Fitting an antibody to a glyoxalase-like domain

A surface that mixes charged and oily side chains poses an awkward chemical problem: a binder has to cover the oily patches without stranding the charges away from water. This site on a glyoxalase-like domain protein from Actinomycetes is such a surface, built largely from strands.

The target sequence is: MAIHRMDNIAIVVNDLDHAITFFQALGLELEGRQMVSGEFVDQTLGMSGVRSEIALLHTPDGHSRLELTRYLNPLAQAASGNQPNTLGLHRIMFAVDDIHATIAELRPHGAELLGQVANYEDTYLLCYLRGPAGIIVALAEKIA

The starting antibody Fv is: VH: EVTLKESGPALVKPTQTLTLTCTFSGFSLGEPYVLVGWIRQPPGKALEWLANIFYLDVKSYNPSLKNRLTISKDTSKNQVVLTMTNMDPVDTATYYCARGRFFPFAVWGQGTMVTVSS VL: DIQMTQSPSSLSASVGDRVTITCLASEDIKNLLAWYQQKPGKAPKLLIYAASKLQSGVPSRFSGSGSGTDYTLTISSLQPEDFATYYCQQYYGSVYTFGGGTKVEIK

This is the structural model for those sequences.
């Protein structure tokens, strides 16, 4: 048996509308939104009485998907930390056509550079941004 | 190729319970984010959404009918079942099942006409 | 739940006409809107999803536009096979709602 693909990554957020707007501004397309609850959901999570709201977005090429999840019950717990060296997920990286234009598009939605846009050996421009729920959103632009 | 086919009685008496089965092929209800819904259409009238079943067995119902509707699935039989209690002549309609992958109904069954009369 | 007001309820048009149908949602649905075509005796057919995305195999004379609460289906040059009833549908939440339909008839 073999893995076929990474189907999606899910991000827990407190403000679902803001998170949707952020990732739409990045260029992802909203597929749908659904309230989620029930016995099978509880069994899968190992919890009881779960109520959440999910939104699914995909990249324009349709190959990569992001789920945004807001918990209504139980409420989301605060993140354990927000530094790049915090154990857990480091970042999610997106390839873009124009890194500076993308940063400018995201800044009204709360994106903040962690450092600066760096040139890697004249092949890529790279940066890290603080995104929804404090996650790191990385951008890469191929220049050679 | 994805297909869906509705089956059930063409004639139901008032107060009886209607059971409709949607049998499908070309996909699995176990696929992430797969959604199957039921929609009805009285003769000459608009489409009316009845219920959805979403992966992880997440169910939703038309609020005006929620006390009469039950939707379920059997992944091993490739079936979705709708049960509607206490049928009335106003429930006479064509009943469709339809499948989406994350929400828009891209594939529809041909529909089954259900008449409610004595 | 979210109400969808579709207008007009019917219209008459000639082959080659530009046809515009509108749907008004009672609240912002974040572009989670579909358009369907239905011919008599047939199941609905998906034309447009996500407000503006054309379903595979649908002719390019069909287009969708709008955002927030206001959405429009446009047929740029009506063809004989386009005489049908059209429905919008929101899928923003767990409770789905169809518009009342627009019957497009040949003049």
């Amino acid at each position: 048996m073999a893995i076929h693909r990474m189907d999606n990554i899910a991000i827990v957020v407190n403000d679902l509308d803001h998170a949707i707007t952020f990732f739409q501004a990045l260029g992802l397309e909203l597929e749908g939104r659904q309230m989620v609850s029930g016995e099978f959901v509880d069994q899968t999570l190992g919890m009881s009485g779960v109520r959440s709201e999910i939104a699914l977005l995909h990249t324009p090429d349709g190959h990569s998907r992001l789920e945004l999840t807001r918990y209504l019950n139980p409420l989301a717990q605060a993140a354990s930390g927000n530094q790049p060296n915090t154990l857990g997920l480091h970042r999610i990286m997106f390839a873009v056509d124009d890194i500076h234009a993308t940063i400018a598009e995201l800044r009204p939605h709360g994106a903040e550079l962690l450092g600066q846009v760096a040139n890697y050996e004249d092949t890529y421009l790279l940066c890290y941004l603080r995104g929804p729920a404090g996650i790191i959103v990385a951008l890469a632009e191929k220049i050679a | 190729e994805v297909t869906l086919k509705e089956s059930g009685p063409a004639l139901v008496k008032p107060t009886q319970t209607l059971t409709l089965t949607c049998t499908f092929s070309g996909f699995s209800l176990g696929e992430p984010y797969v959604l199957v819904g039921w929609i009805r259409q009285p003769p000459g009238k608009a489409l009316e959404w009845l219920a959805n079943i979403f992966y992880l067995d997440v169910k939703s119902y038309n609020p005006s009918l929620k006390n009469r509707l039950t939707i379920s699935k059997d992944t091993s039989k490739n079936q979705v079942v709708l049960t509607m209690t206490n049928m009335d002549p106003v429930d006479t309609a064509t009943y469709y099942c339809a499948r989406g992958r994350f929400f828009p109904f891209a594939v529809w069954g041909q529909g089954t006409m259900v008449t409610v009369s004595s | 739940d979210i109400q969808m007001t579709q207008s007009p309820s019917s219209l008459s048009a000639s082959v080659g006409d530009r046809v515009t149908i509108t749907c008004l949602a009672s609240e912002d649905i974040k572009n989670l809107l579909a358009w369907y075509q239905q011919k008599p005796g047939k199941a609905p057919k998906l034309l447009i999803y996500a407000a503006s995305k054309l379903q595979s195999g649908v002719p390019s004379r069909f287009s969708g536009s709008g955002s927030g609460t206001d959405y429009t289906l446009t047929i740029s040059s009506l063809q004989p096979e386009d005489f049908a009833t059209y429905y919008c549908q929101q899928y923003y939440g767990s409770v789905y709602t169809f518009g009342g339909g627009t019957k497009v008839e040949i003049k």

Numbering runs sequentially along each chain. Each step alters the parent sequence, meaning the best design so far, and is compared with it. All structures and binding effects here are computed, and only experiments could confirm them.

Problem: Light-chain Y92 lies against target R33 and hydrogen bonds to it. What does Y92→D do?

Solution: The modelled interaction gets stronger, and the change is kept. Aspartate forms a salt bridge with R33, and light-chain K53 settles against target E29. The benefit could come from shedding the bulky ring as much as from pairing the charges.

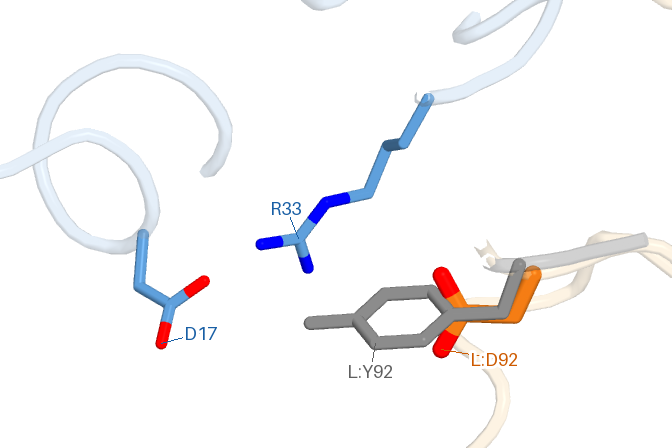
Light-chain Y92→D near target D17 and R33, with the old side chain gray, the new one orange and target residues blue. Each close-up shows one of several predicted models, with close polar atoms joined by dashes; the description keeps to bonds found in a majority of the models.

Problem: Heavy-chain P32 only grazes target D7. How does P32→N fare?

Solution: Predicted binding weakens, so proline stays. Asparagine gains a hydrogen bond to D7, but that may not repay the loss of proline's hold on the loop's shape.

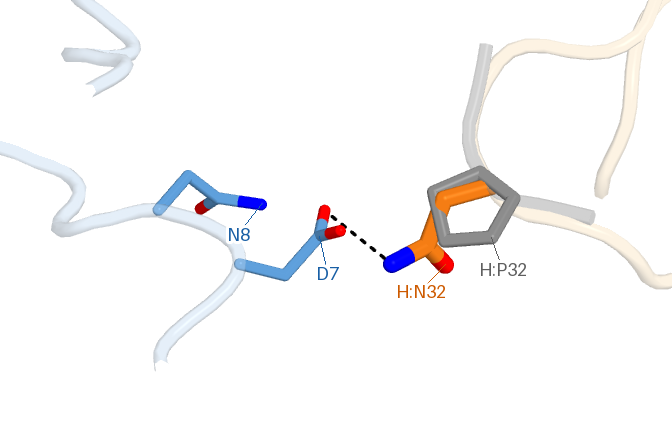
Heavy-chain P32→N beside target D7 and N8.

Problem: Heavy-chain Y33 touches target I54, L56 and E67, with a hydrogen bond to E67. What happens when Y33→F removes its hydroxyl?

Solution: The modelled interaction gets weaker, and tyrosine is retained. The ring still meets target I54 and L56 but loses E67, while heavy-chain F54 parts from target I54. The hydroxyl probably anchors the ring.

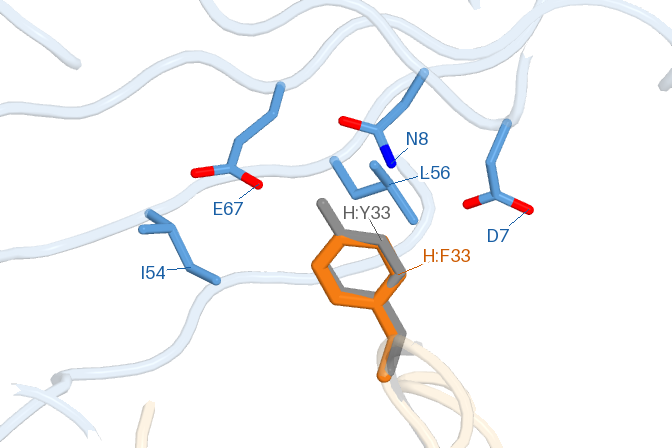
Heavy-chain Y33→F among target I54, L56 and E67.

Problem: Heavy-chain R101 forms a salt bridge with target E31 but also presses against the like-charged target R65. What comes of R101→V?

Solution: The modelled interaction holds about steady, and the parent sequence stands. Valine makes no lasting target contact. Heavy-chain F103 reaches target E31 and G32, while heavy-chain F102 leaves target G32, R33 and Q34. Losing an attraction and a repulsion together may be an even trade.

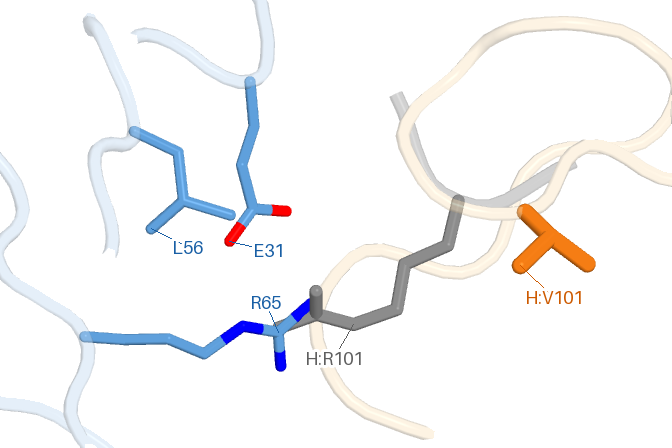
Heavy-chain R101→V with target E31, L56 and R65.

Problem: What if that arginine, between target E31 and R65, becomes aromatic through heavy-chain R101→Y?

Solution: Predicted binding is again about the same, and the change is dropped. The tyrosine finds no steady partner, although heavy-chain Y33 now touches target R65. A ring here appears to add little.

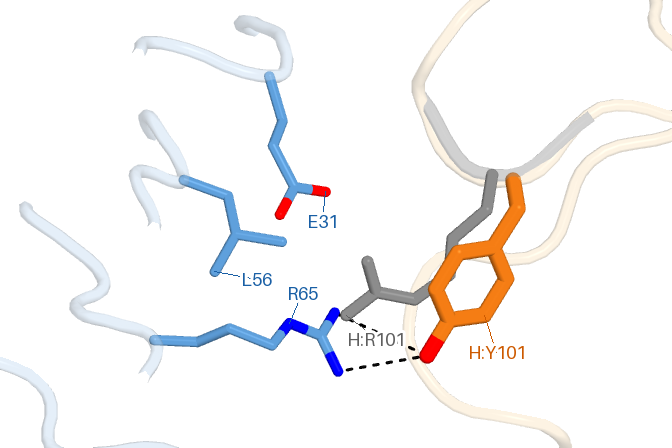
Heavy-chain R101→Y near target E31 and R65.

Problem: Heavy-chain R101→D reverses the charge of the residue touching target E31 and R65. How does the interface respond?

Solution: The modelled interaction strengthens, giving a new parent sequence. Aspartate has no stable target contact. Heavy-chain F103 gains target E31, G32 and L56, as heavy-chain F102 releases target G32, R33 and Q34. Valine caused a similar shift without benefit, so the difference may be a longer-range attraction to R65.

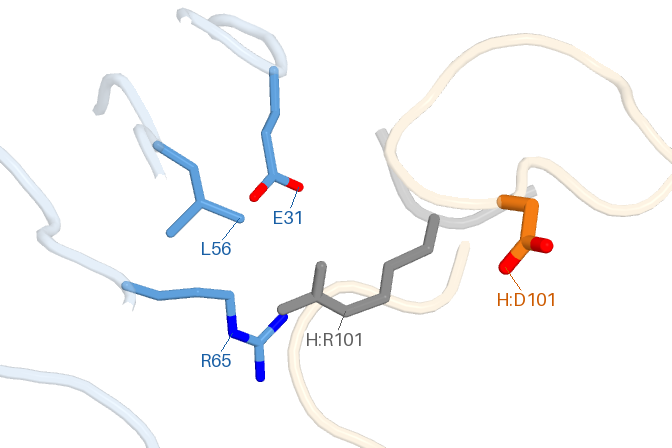
Heavy-chain R101→D alongside target E31, L56 and R65.

Problem: Heavy-chain P32 now rests against target D7. What is the effect of P32→L?

Solution: The modelled interaction gets much weaker, and leucine is discarded. It scarcely reaches D7, and the neighbouring heavy-chain Y33 loses target I54. Proline may be holding the loop in a shape that positions this tyrosine.

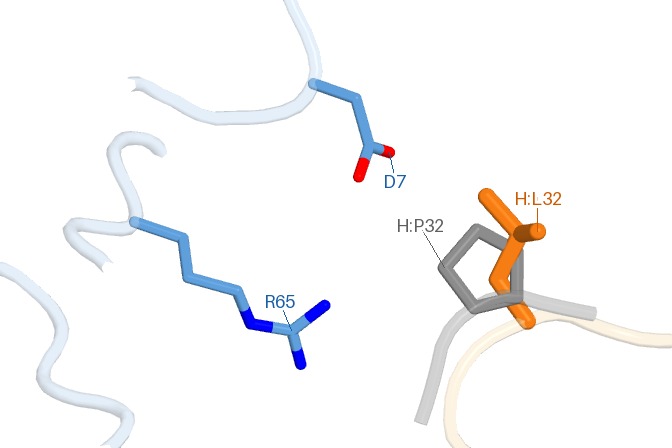
Heavy-chain P32→L with target D7 and R65.

Problem: Heavy-chain Y33 contacts target N8, I54, L56 and R65 and hydrogen bonds to target E67. What follows from Y33→E?

Solution: Predicted binding falls sharply, so tyrosine stays. Glutamate makes a salt bridge with R65 but gives up the other contacts. Heavy-chain F54 also loses target I54, and light-chain G93 loses its backbone hydrogen bond to target R33. A charge pair apparently cannot replace a residue that serves both oily and polar neighbours.

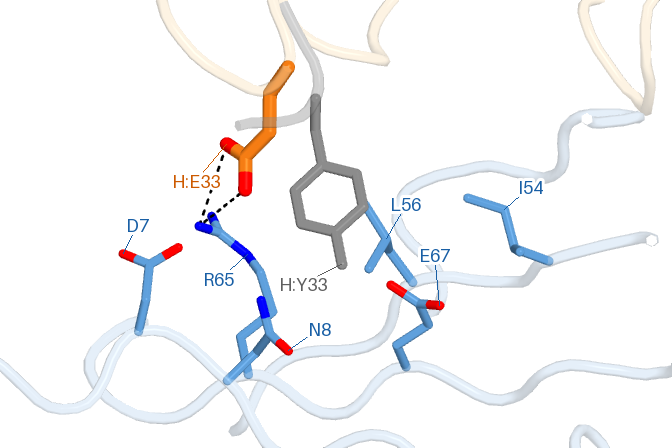
Heavy-chain Y33→E among target N8, I54, L56, R65 and E67.

Problem: Heavy-chain F103 covers target E31, G32, Q34 and L56. Light-chain L32 meets target L30, G32 and R33, and light-chain G93 bonds backbone to backbone with R33. What results from heavy-chain F103→Y + light-chain L32→W + light-chain G93→Y?

Solution: The modelled interaction is far weaker, and none is kept. The antibody can no longer be placed reliably on the target, so its new contacts are unknown. Crowding is plausible because every replacement is larger, but no single change can be blamed.

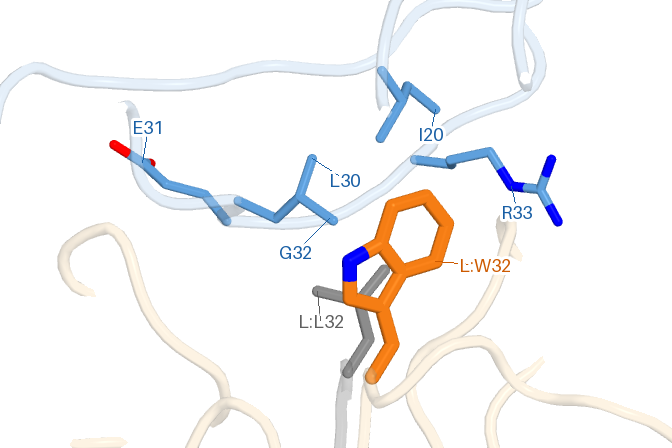
Light-chain L32→W beside target L30, E31, G32 and R33.

Problem: Heavy-chain F102 touches target E31, heavy-chain F105 has no steady target contact, and light-chain D92 pairs with target R33. What about heavy-chain F102→V + heavy-chain F105→D + light-chain D92→Y?

Solution: Little changes in predicted binding, and the parent sequence remains. Valine meets target E31 and G32, the new aspartate stays unengaged, and tyrosine resumes its earlier contacts with R33. Elsewhere the heavy chain gains contacts at target F40 and V41 and loses some at target I54 and L56, so the effects may cancel.

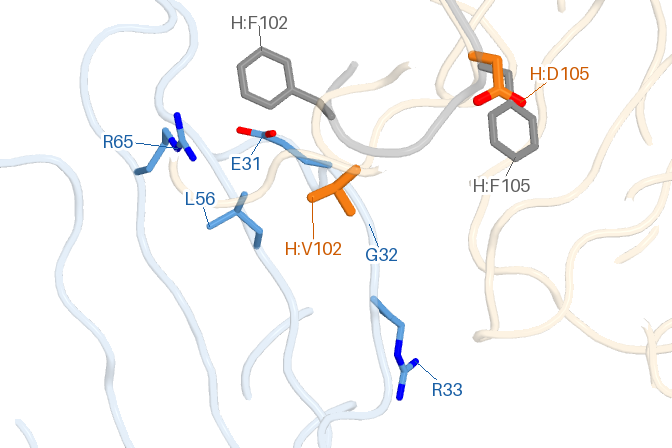
Heavy-chain F102→V + F105→D with target E31, G32, R33, L56 and R65.

Problem: Heavy-chain P32 sits against target D7. How does the large ring of P32→W fare there?

Solution: The modelled interaction weakens, and the change is set aside. Tryptophan merely brushes target D7 and R65. Polar, aliphatic and aromatic replacements have all lost ground, which points to proline's backbone constraint as the useful feature.

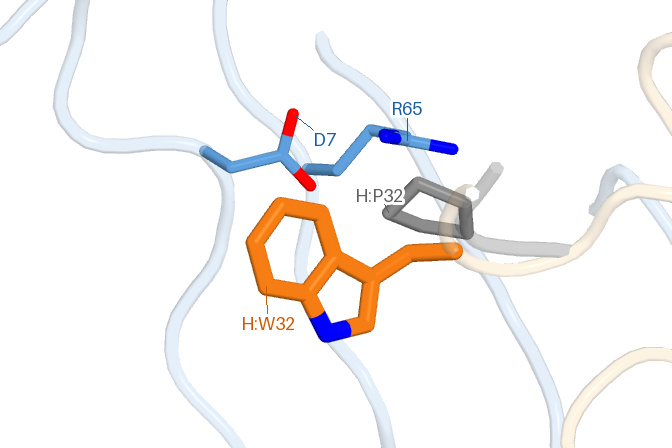
Heavy-chain P32→W near target D7 and R65.

Problem: Heavy-chain V58 touches target V36, heavy-chain F102 touches target E31, and heavy-chain P104 has no lasting target contact. What does V58→T + F102→S + P104→R do?

Solution: The modelled interaction gets stronger, and all three carry forward. Threonine keeps V36 and hydrogen bonds to the backbone of target S37, serine hydrogen bonds to E31, and arginine finds no steady partner. Heavy-chain L56 also reaches target V41. The new hydroxyls plausibly help, though the credit cannot be divided among the changes.

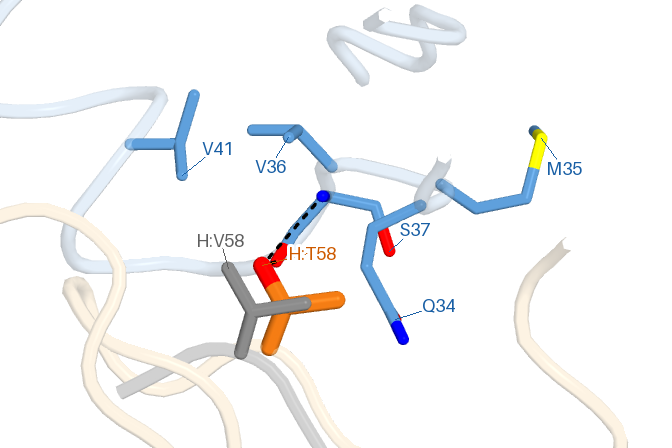
Heavy-chain V58→T beside target V36, S37 and V41.

Problem: Heavy-chain L56 leans on target F40 and V41, both in a helix. Does moving the side chain's branch with L56→I matter?

Solution: Predicted binding strengthens, and isoleucine joins the parent sequence. It keeps both contacts and adds target V36. Its shape may suit this oily patch better than leucine's, although the added contact need not be the cause.

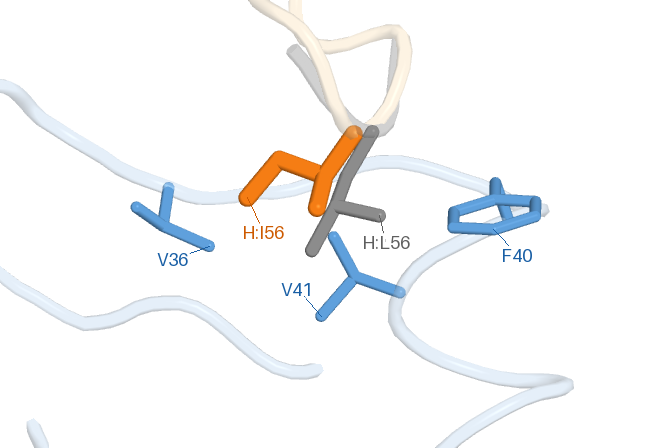
Heavy-chain L56→I with target V36, F40 and V41.

Problem: Heavy-chain I56 now spans target V36, F40 and V41. What happens with the polar replacement I56→N?

Solution: The modelled interaction is essentially unchanged, and isoleucine stays. Asparagine holds F40 and V41 but loses V36. Neither that contact nor an oily side chain seems essential, so the contacts do not fully explain this position's preferences.

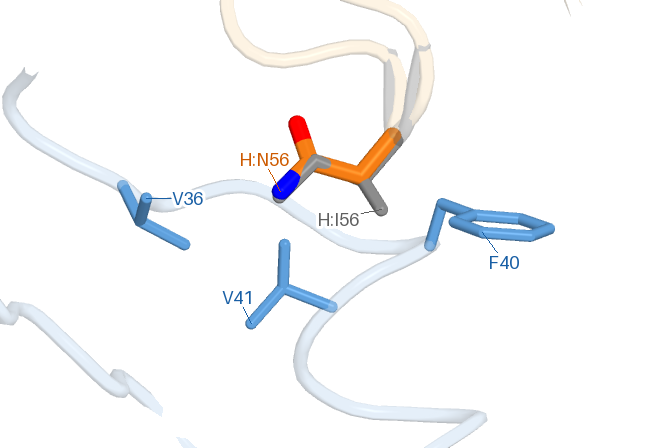
Heavy-chain I56→N facing target V36, F40 and V41.

Problem: Light-chain D92 makes a salt bridge with target R33. What does trimming it through D92→A do?

Solution: Predicted binding stays about level, and aspartate is retained. Alanine hardly reaches R33, and light-chain G93 loses its backbone bond there. However, light-chain L32 gains contact with R33, and the like charge of light-chain K30 is no longer close to it. The salt bridge looks dispensable, so the earlier gain may owe more to removing tyrosine.

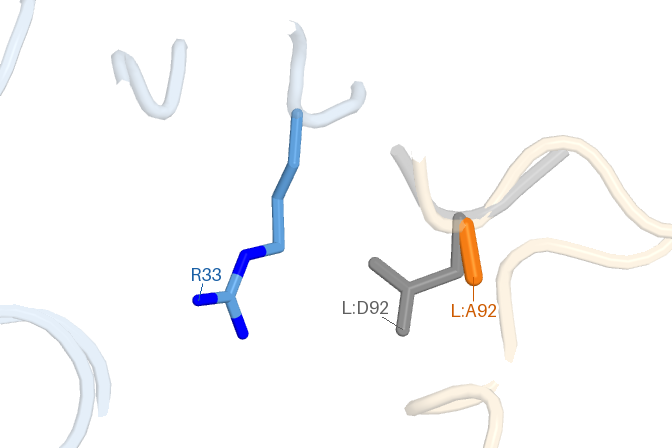
Light-chain D92→A next to target R33.

Problem: Light-chain L32 lies over target L30 and G32. How does introducing a charge with L32→D play out?

Solution: The modelled interaction gets weaker, so leucine remains. Aspartate forms a salt bridge with target R33, and light-chain K30 forms another with target D17. Yet leucine's contacts disappear, along with the backbone bond between light-chain G93 and R33. A close nonpolar fit along this strand seems worth more than the new charge pairs.

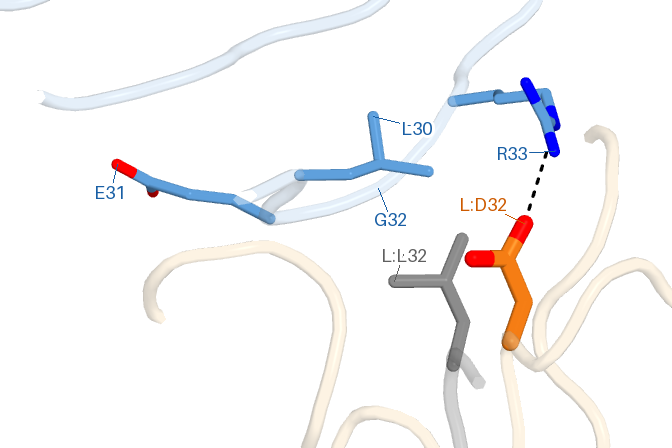
Light-chain L32→D with target L30, G32 and R33.

Problem: Light-chain S94 hydrogen bonds to target Q34 and the backbone of target M35. What is the result of S94→L?

Solution: The modelled interaction becomes much weaker, and serine is kept. Leucine touches M35 but makes neither hydrogen bond, and heavy-chain P32 loses target D7. A small polar side chain probably helps align the antibody with this strand.

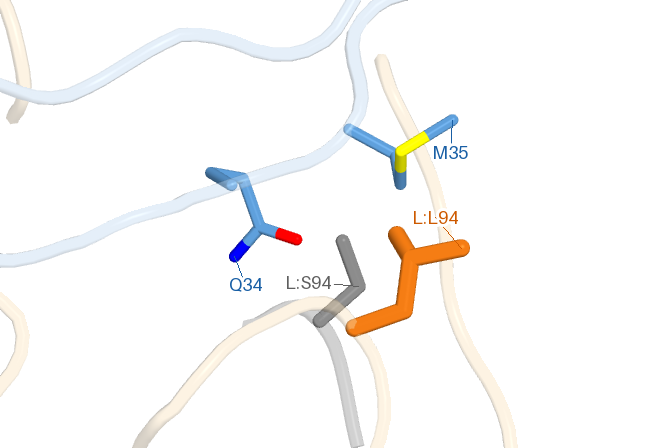
Light-chain S94→L beside target Q34 and M35.

The best design overall combines heavy-chain L56→I + V58→T + R101→D + F102→S + P104→R with light-chain Y92→D. Its predicted binding is far stronger than that of the starting antibody, and its interface is modelled with confidence.

Its sequence is: VH: EVTLKESGPALVKPTQTLTLTCTFSGFSLGEPYVLVGWIRQPPGKALEWLANIFYIDTKSYNPSLKNRLTISKDTSKNQVVLTMTNMDPVDTATYYCARGDSFRFAVWGQGTMVTVSS VL: DIQMTQSPSSLSASVGDRVTITCLASEDIKNLLAWYQQKPGKAPKLLIYAASKLQSGVPSRFSGSGSGTDYTLTISSLQPEDFATYYCQQYDGSVYTFGGGTKVEIK

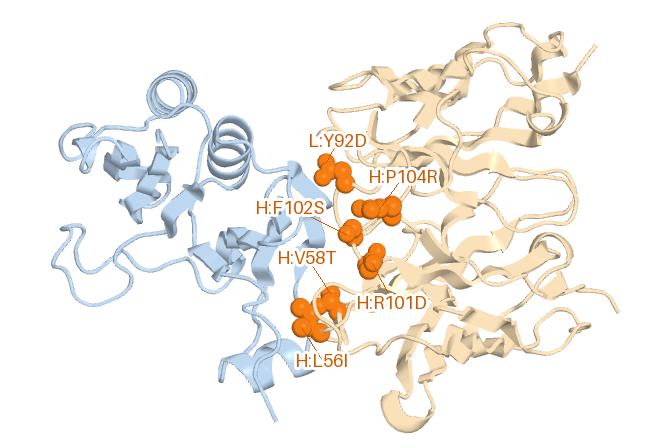
The final complex, with the target pale blue, the antibody pale orange and the side chains that differ from the start as orange spheres.

The predictions favor a binder that follows the target's strands closely. Heavy-chain position 33 does best as tyrosine, with its ring on target I54 and L56, hydrogen bonds to target N8 and E67, and a proline just before it. Heavy-chain F103 and light-chain L32 provide nonpolar cover around target G32. Small residues at light-chain G93 and S94 supply hydrogen bonds along target R33 to M35.

Around that core there is more freedom. Heavy-chain position 56 accepts isoleucine or asparagine against target F40 and V41, light-chain position 92 accepts aspartate or alanine, and heavy-chain position 101 prefers aspartate among the residues tried. Heavy-chain T58, S102 and R104 are supported only as a group.

The predictions argue against replacing heavy-chain P32, removing the hydroxyls of heavy-chain Y33 or light-chain S94, and enlarging several closely fitted residues at once. They also disfavor giving up a snug aromatic or aliphatic contact in the core for the sake of a salt bridge.